Designing a nanobody against a GIY-YIG nuclease family protein

The target is a GIY-YIG nuclease family protein.

Target sequence: MVYYVYILQCSDNSLYTGITTDLKRRISEHNHSEKGAKYTKIRRPVRLVYNEEHTDRSSASKREYEIKKLSRSEKLKIIKRRVDEI

Starting nanobody sequence: QLQLVESGGGLVQAGGSLRLSCTASGFVAAMGWFRQGPGKEREFVASIIWVDDKTYYADSVKGRFTISRDNAKNTLYLQMNSLKSEDTAVYYCAARPNGINRSSGRPLYWGKGTRVTVSS

Predicted structure:
Amino acid sequence: MVYYVYILQCSDNSLYTGITTDLKRRISEHNHSEKGAKYTKIRRPVRLVYNEEHTDRSSASKREYEIKKLSRSEKLKIIKRRVDEI
Amino acid sequence: QLQLVESGGGLVQAGGSLRLSCTASGFVAAMGWFRQGPGKEREFVASIIWVDDKTYYADSVKGRFTISRDNAKNTLYLQMNSLKSEDTAVYYCAARPNGINRSSGRPLYWGKGTRVTVSS
């Protein structure tokens, strides 16, 4: 079972962190469903900007917690490390 | 597989303007433009980091070219103003896909290119 830790960029440019087993379904819920999070519902549309895979929920939950504690600048560093310049 | 489709190339007189577009088929982390002129090596033109709109330009195009993006259309733009004959090239869109896979060895994805010819 694959667990994704992901970051969304919201319409106000804020960053939202979550976990899911199905990225496509969850992103659709964030944008179109009442099953979306309260935070993202009022900040639609949202777009996936980062994800990482975990083999179990425990490691995914720990990572989600770690990322949620980071500043915006620190989160941007994580996102941009996956992006080679140029 | 991420697919990139460029458009907007053509023939334009020196001093003129063109706008290039590149639409991506999936989520991207960064996109940019490269060009290859006749008898020259491919060179960097401009790039943008999707999450914060940080932009980078080659010195040869600063002040004349503007890179931008439209999140809703998943589309990259290059506004080219004050065109010179030395801007004649095939312009290629390039992208880094969103990092589901942490493999750092993945190459840039490339479009097929769009031709720009600047006449005197």

All structures and outcomes here are computed rather than measured, so every verdict on binding is a prediction drawn from a modeled interface.

Problem: What does A29Y do to the starting nanobody, numbered sequentially along its chain?

Solution: The design ranks lower. Binder Ala29 has no lasting contact with the target, and with tyrosine there the complex cannot be modeled reliably. The large ring may be hard to accommodate, but the contacts offer no explanation.

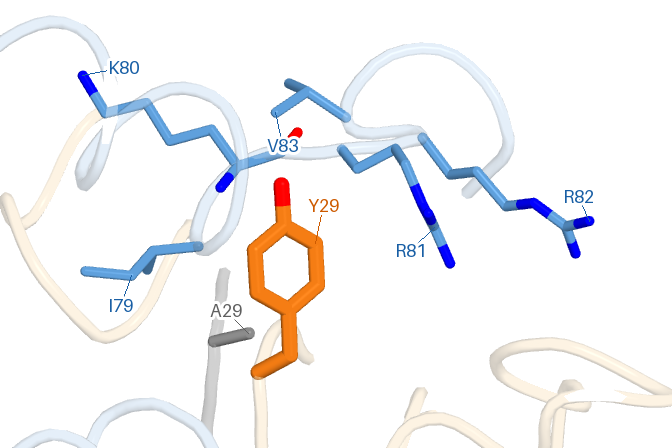
A29Y near target Ile79 through Val83, with the old side chain in gray, the new one in orange and target residues in blue. Throughout, dashed lines are the polar contacts of just the one model drawn; some don't hold up in repeat predictions, and the text doesn't count them.

Problem: How does D52E compare with the start?

Solution: It ranks about the same, so Asp52 stays. Binder Asp52 forms a salt bridge with Lys80 on a target helix. The longer glutamate keeps that bridge and also rests against the lysine, while binder Arg106 gains contacts with target Arg81 and Val83. Either acidic side chain appears to serve.

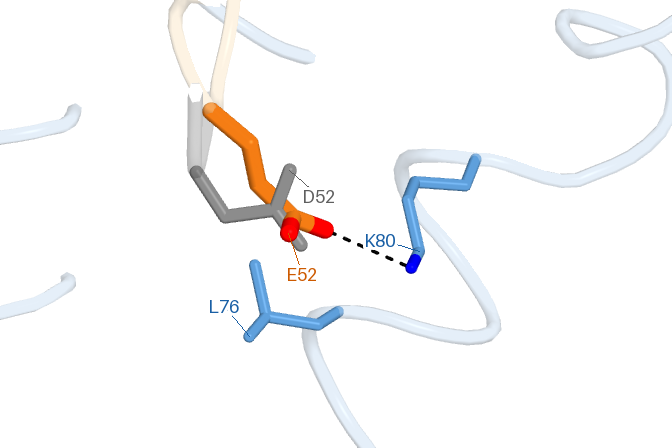
D52E beside target Leu76 and Lys80.

Problem: What happens with V51Q?

Solution: This mutation is predicted to weaken binding. Binder Val51 makes a backbone hydrogen bond to target Gln9 and nestles among target Val49, Leu76, Ile79 and Lys80, where a strand meets a helix. With glutamine, no dependable binding arrangement emerges. A longer, polar side chain probably suits this largely hydrophobic patch poorly.

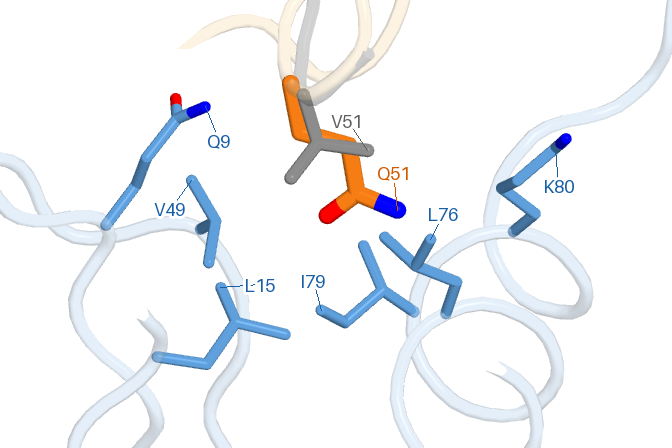
V51Q laid onto the earlier design's pose, with target Gln9, Leu15, Val49, Leu76, Ile79 and Lys80.

Problem: How does I100Y fare?

Solution: It ranks higher and becomes the best design so far. Binder Ile100 only grazes target Asn51 and Glu53. Tyrosine lies against target Tyr50 and Arg81, hydrogen bonds to that arginine, and pairs backbone to backbone with Asn51. A ring with a polar tip seems well matched to these neighbors. The nanobody also shifts, bringing its Ile49 and Arg106 against target Val83 and letting Arg106 bond to the Arg81 backbone, so the benefit may extend beyond the ring.

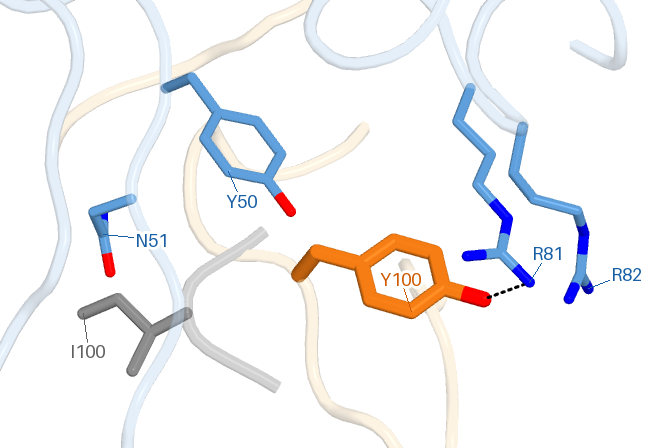
I100Y with target Tyr50, Asn51, Arg81 and Arg82, the old binder laid onto the new pose.

Problem: With Tyr100 in place, what does W50F do?

Solution: Binding is predicted to strengthen, and the mutation is carried forward. Both aromatic residues make a backbone hydrogen bond to target Arg47. Nearby, binder Asn98 trades hydrogen bonds to the backbone of target Val49 and Tyr50 for one to Leu48, and binder Val51 loses a backbone bond to Arg47. The smaller ring may let the nanobody settle differently along this strand, though the contacts give no clear cause.

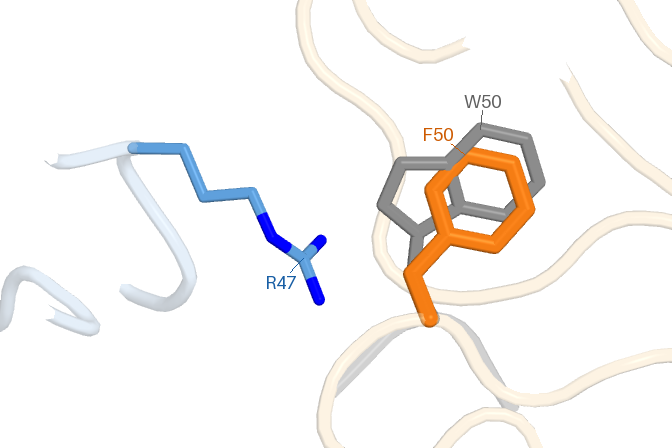
W50F beside target Arg47.

Problem: Where does R106N place the design?

Solution: It ranks far lower. Binder Arg106 leans on target Tyr50 and Val83 and hydrogen bonds to the backbone of Ile79 and Arg81, where a helix gives way to a loop. Asparagine holds no steady contact, probably because it is too short to reach. Binder Phe34 also parts from target Ile86, and binder Tyr100 no longer rests against Arg81.

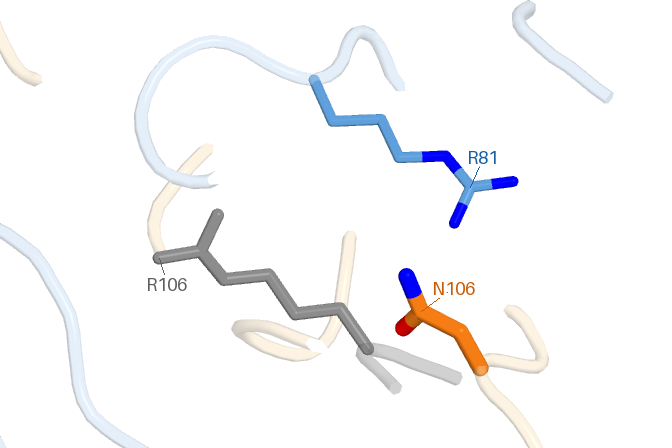
R106N with target Arg81, the old binder laid onto the new pose.

Problem: What follows from L108A?

Solution: Predicted binding weakens. Binder Leu108 makes a hydrophobic contact with Ile86 at the end of the target chain, which alanine loses. The pose shifts, with binder Phe34 moving from target Ile86 to Asp84, binder Phe44 joining it there, and binder Ile49 moving from target Val83 to Arg82. Binder Tyr100 also loses its packing with target Arg81. Leucine's bulk may help hold the target's tail in place.

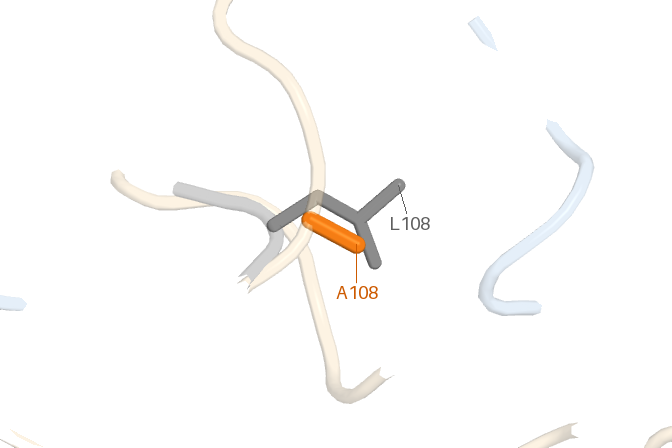
L108A, the old binder laid onto the new pose, with no target residue close enough to draw.

Problem: How does the design respond to N98Y?

Solution: It ranks far below the best design so far. Binder Asn98 sits along target Leu48, Val49 and Tyr50 and hydrogen bonds to the Leu48 backbone. Tyrosine keeps those neighbors and exchanges that bond for one to target Arg47 and a backbone pairing with Asn51. These contacts do not explain so large a drop, though a bulky ring may fit awkwardly against the strand.

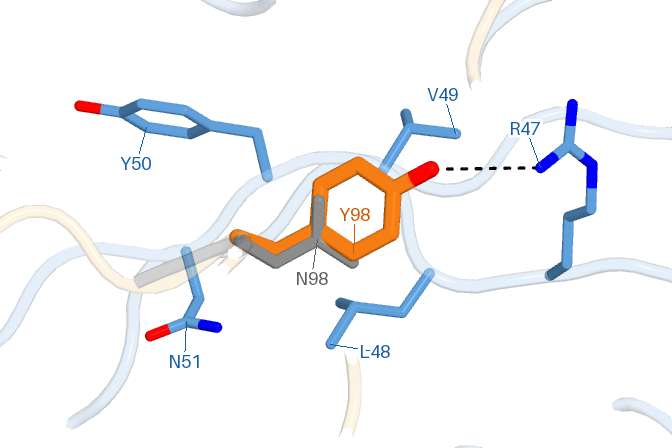
N98Y along target Arg47 through Asn51.

Problem: What do R96K and N98P do together?

Solution: The pair ranks higher, and both mutations join the best design so far. Binder Lys96 keeps arginine's contact with target Val83 and adds a hydrogen bond to the Arg82 backbone. Binder Pro98 still lies along target Leu48, Val49 and Tyr50, giving up the bond to Leu48 while pairing backbone to backbone with Asn51. Elsewhere, binder Asn71 gains a hydrogen bond and packing with target Arg47, and binder Arg106 leaves target Tyr50. Compact, rigid proline may suit the strand, but neither mutation can be credited alone.

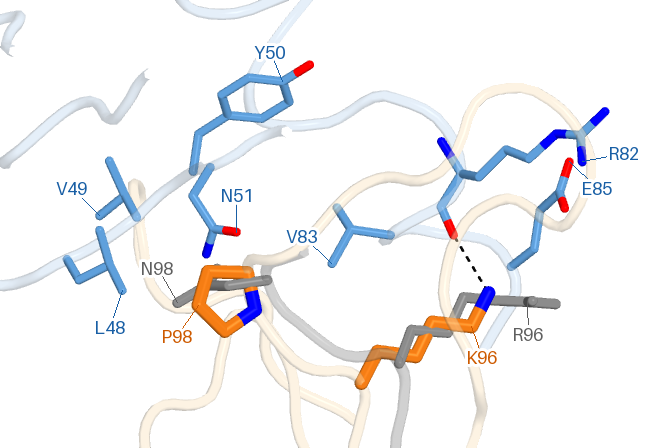
N98P and R96K with target Leu48 through Asn51, Arg82, Val83 and Glu85.

Problem: What is the effect of G105T on this design?

Solution: The mutation is predicted to weaken binding. Binder Gly105 has no stable partner on the target, and threonine merely brushes target Arg82. The contacts say little here, but the binder's loop may need glycine's backbone freedom.

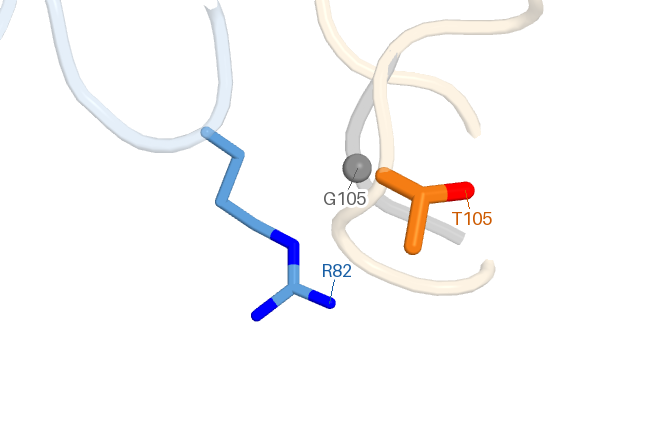
G105T near target Arg82.

Problem: How does A95M compare?

Solution: The ranking is essentially unchanged, and Ala95 stays. Alanine and methionine both just skim target Ile86, so the extra length adds no real contact. Binder Asn71 loses its packing against target Arg47 at no evident cost.

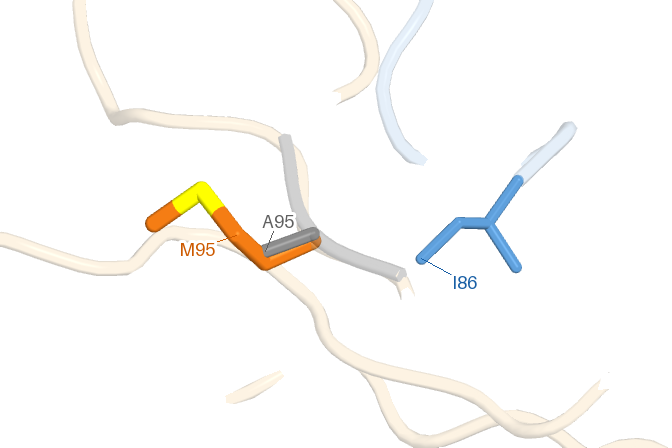
A95M near target Ile86.

Problem: What comes of K96N?

Solution: This design ranks lower. Like lysine, binder Asn96 touches target Val83 and bonds to the Arg82 backbone, and it adds a bond to the Arg81 backbone. Binder Asn71 loses its packing with target Arg47, but that also happens harmlessly with A95M. Lysine's length or positive charge may matter more than an added hydrogen bond, perhaps because the target's tail carries acidic residues.

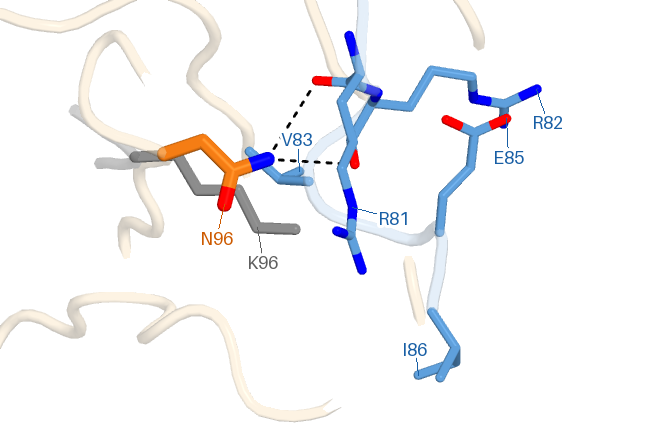
K96N with target Arg81, Arg82, Val83, Glu85 and Ile86.

Problem: What does R106P do?

Solution: It is predicted to weaken binding sharply. Proline touches target Arg82 but cannot donate the hydrogen bonds that binder Arg106 makes to the backbone of target Ile79 and Arg81. Binder Ala29 and Ala30 take up contact with target Val83, while binder Pro98 loses its pairing with target Asn51. As with asparagine at this position, the loss of arginine's long reach to the backbone is a likely cause.

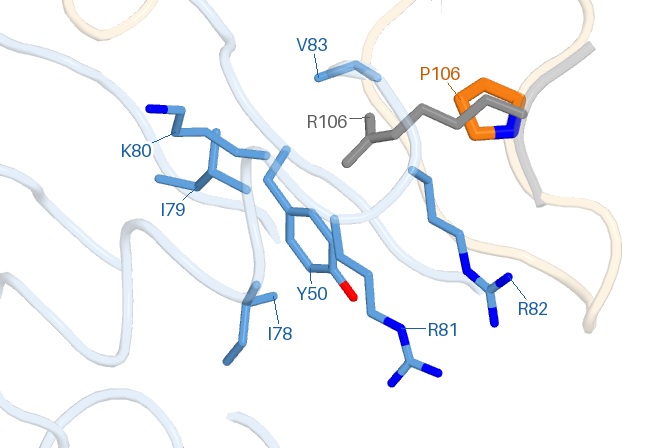
R106P with target Tyr50 and Ile78 through Val83.

Problem: How do P98F and Y100A fare together?

Solution: They rank far lower. Binder Pro98 and Tyr100 together cover the target strand from Leu48 to Asn51, with the tyrosine also reaching target Arg81 and Arg82. Once both are replaced, the nanobody cannot be placed with confidence. A large ring at 98 and a missing ring at 100 could each hurt, in line with earlier designs, but their effects cannot be separated.

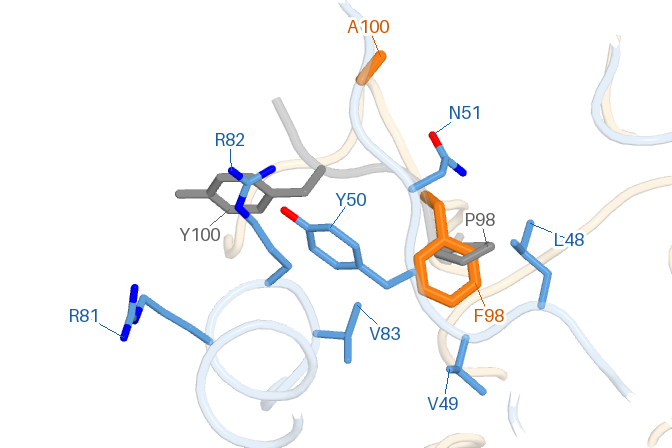
P98F and Y100A with target Leu48 through Asn51 and Arg81 through Val83.

Problem: Where does I49Y land?

Solution: It ranks well below the best design so far, a large drop. Binder Ile49 fits against target Lys80, Val83 and Asp84. Tyrosine keeps the latter two and hydrogen bonds to the Asp84 backbone, but loses Lys80, and binder Asn71 loses its hydrogen bond to target Arg47. The site seems to prefer a compact aliphatic side chain to a long aromatic one.

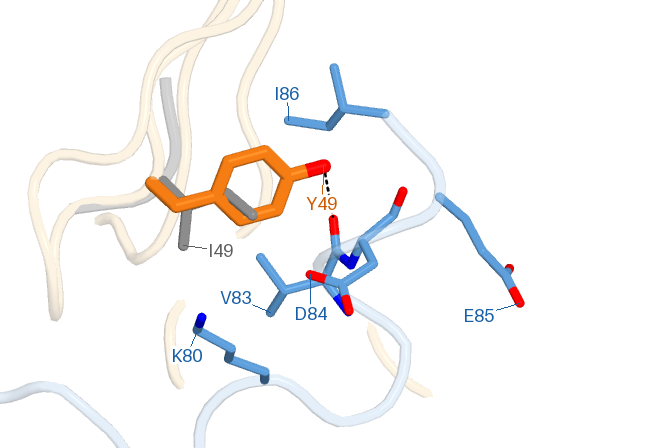
I49Y with target Lys80 and Val83 through Ile86.

Problem: What happens when A95V is combined with R106W?

Solution: Predicted binding is much weaker. Binder Val95 loses alanine's faint touch on target Ile86. Binder Trp106 rests against target Arg82, without arginine's bonds to the Ile79 and Arg81 backbone. Binder Ala29 picks up target Val83, but binder Asn71 and Tyr100 lose their packing with target Arg47 and Tyr50, respectively. The other substitutions at 106 make tryptophan the likelier cause, although this design does not isolate it.

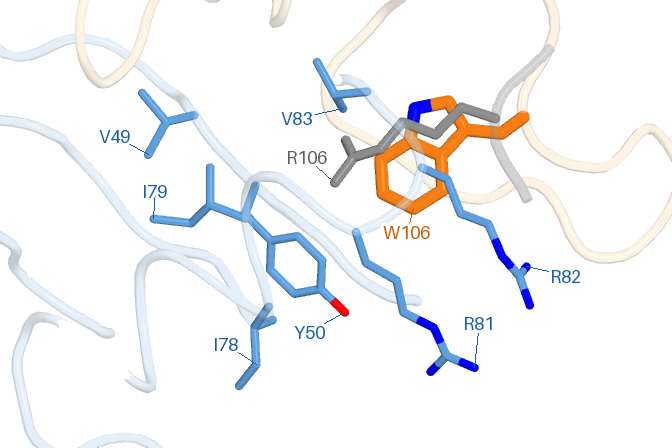
R106W with target Val49, Tyr50, Ile78, Ile79 and Arg81 through Val83.

The best design overall carries W50F, R96K, N98P and I100Y. It ranks far higher than the start, and its interface is modeled with confidence.

Final nanobody sequence: QLQLVESGGGLVQAGGSLRLSCTASGFVAAMGWFRQGPGKEREFVASIIFVDDKTYYADSVKGRFTISRDNAKNTLYLQMNSLKSEDTAVYYCAAKPPGYNRSSGRPLYWGKGTRVTVSS

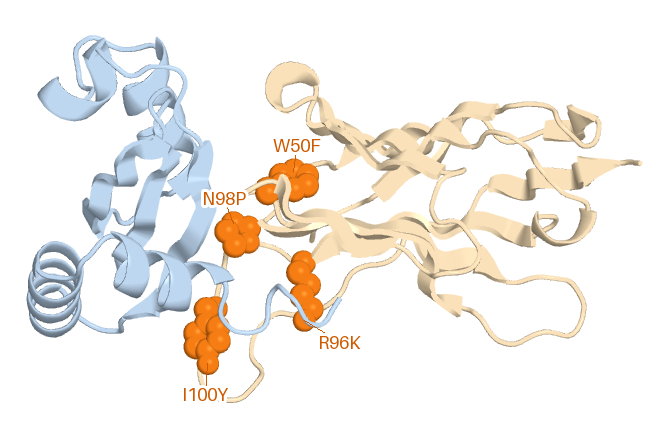
The whole final complex, with the target in pale blue, the binder in pale orange and side chains that differ from the start as orange spheres.

The predictions favor a binder that holds both the target's strand from Arg47 to Asn51 and its helix and tail from Leu76 to Ile86. Along the strand, they favor tyrosine at binder position 100, phenylalanine over tryptophan at 50, and a compact residue at 98, with proline ranking best when paired with lysine at 96. Binder Asn71 meets target Arg47, and binder Phe27 covers target Lys24, Ile27 and Leu48, though neither position is varied here.

Along the helix and tail, they favor aliphatic side chains at binder positions 49, 51 and 108, an acid at 52 facing target Lys80, and the long, positive Lys96 and Arg106 reaching to the target backbone. Every design that replaces Arg106 ranks far lower. The predictions also argue against large rings at binder positions 29, 49 and 98, glutamine at 51, threonine in place of Gly105, and shortening Lys96 or Leu108.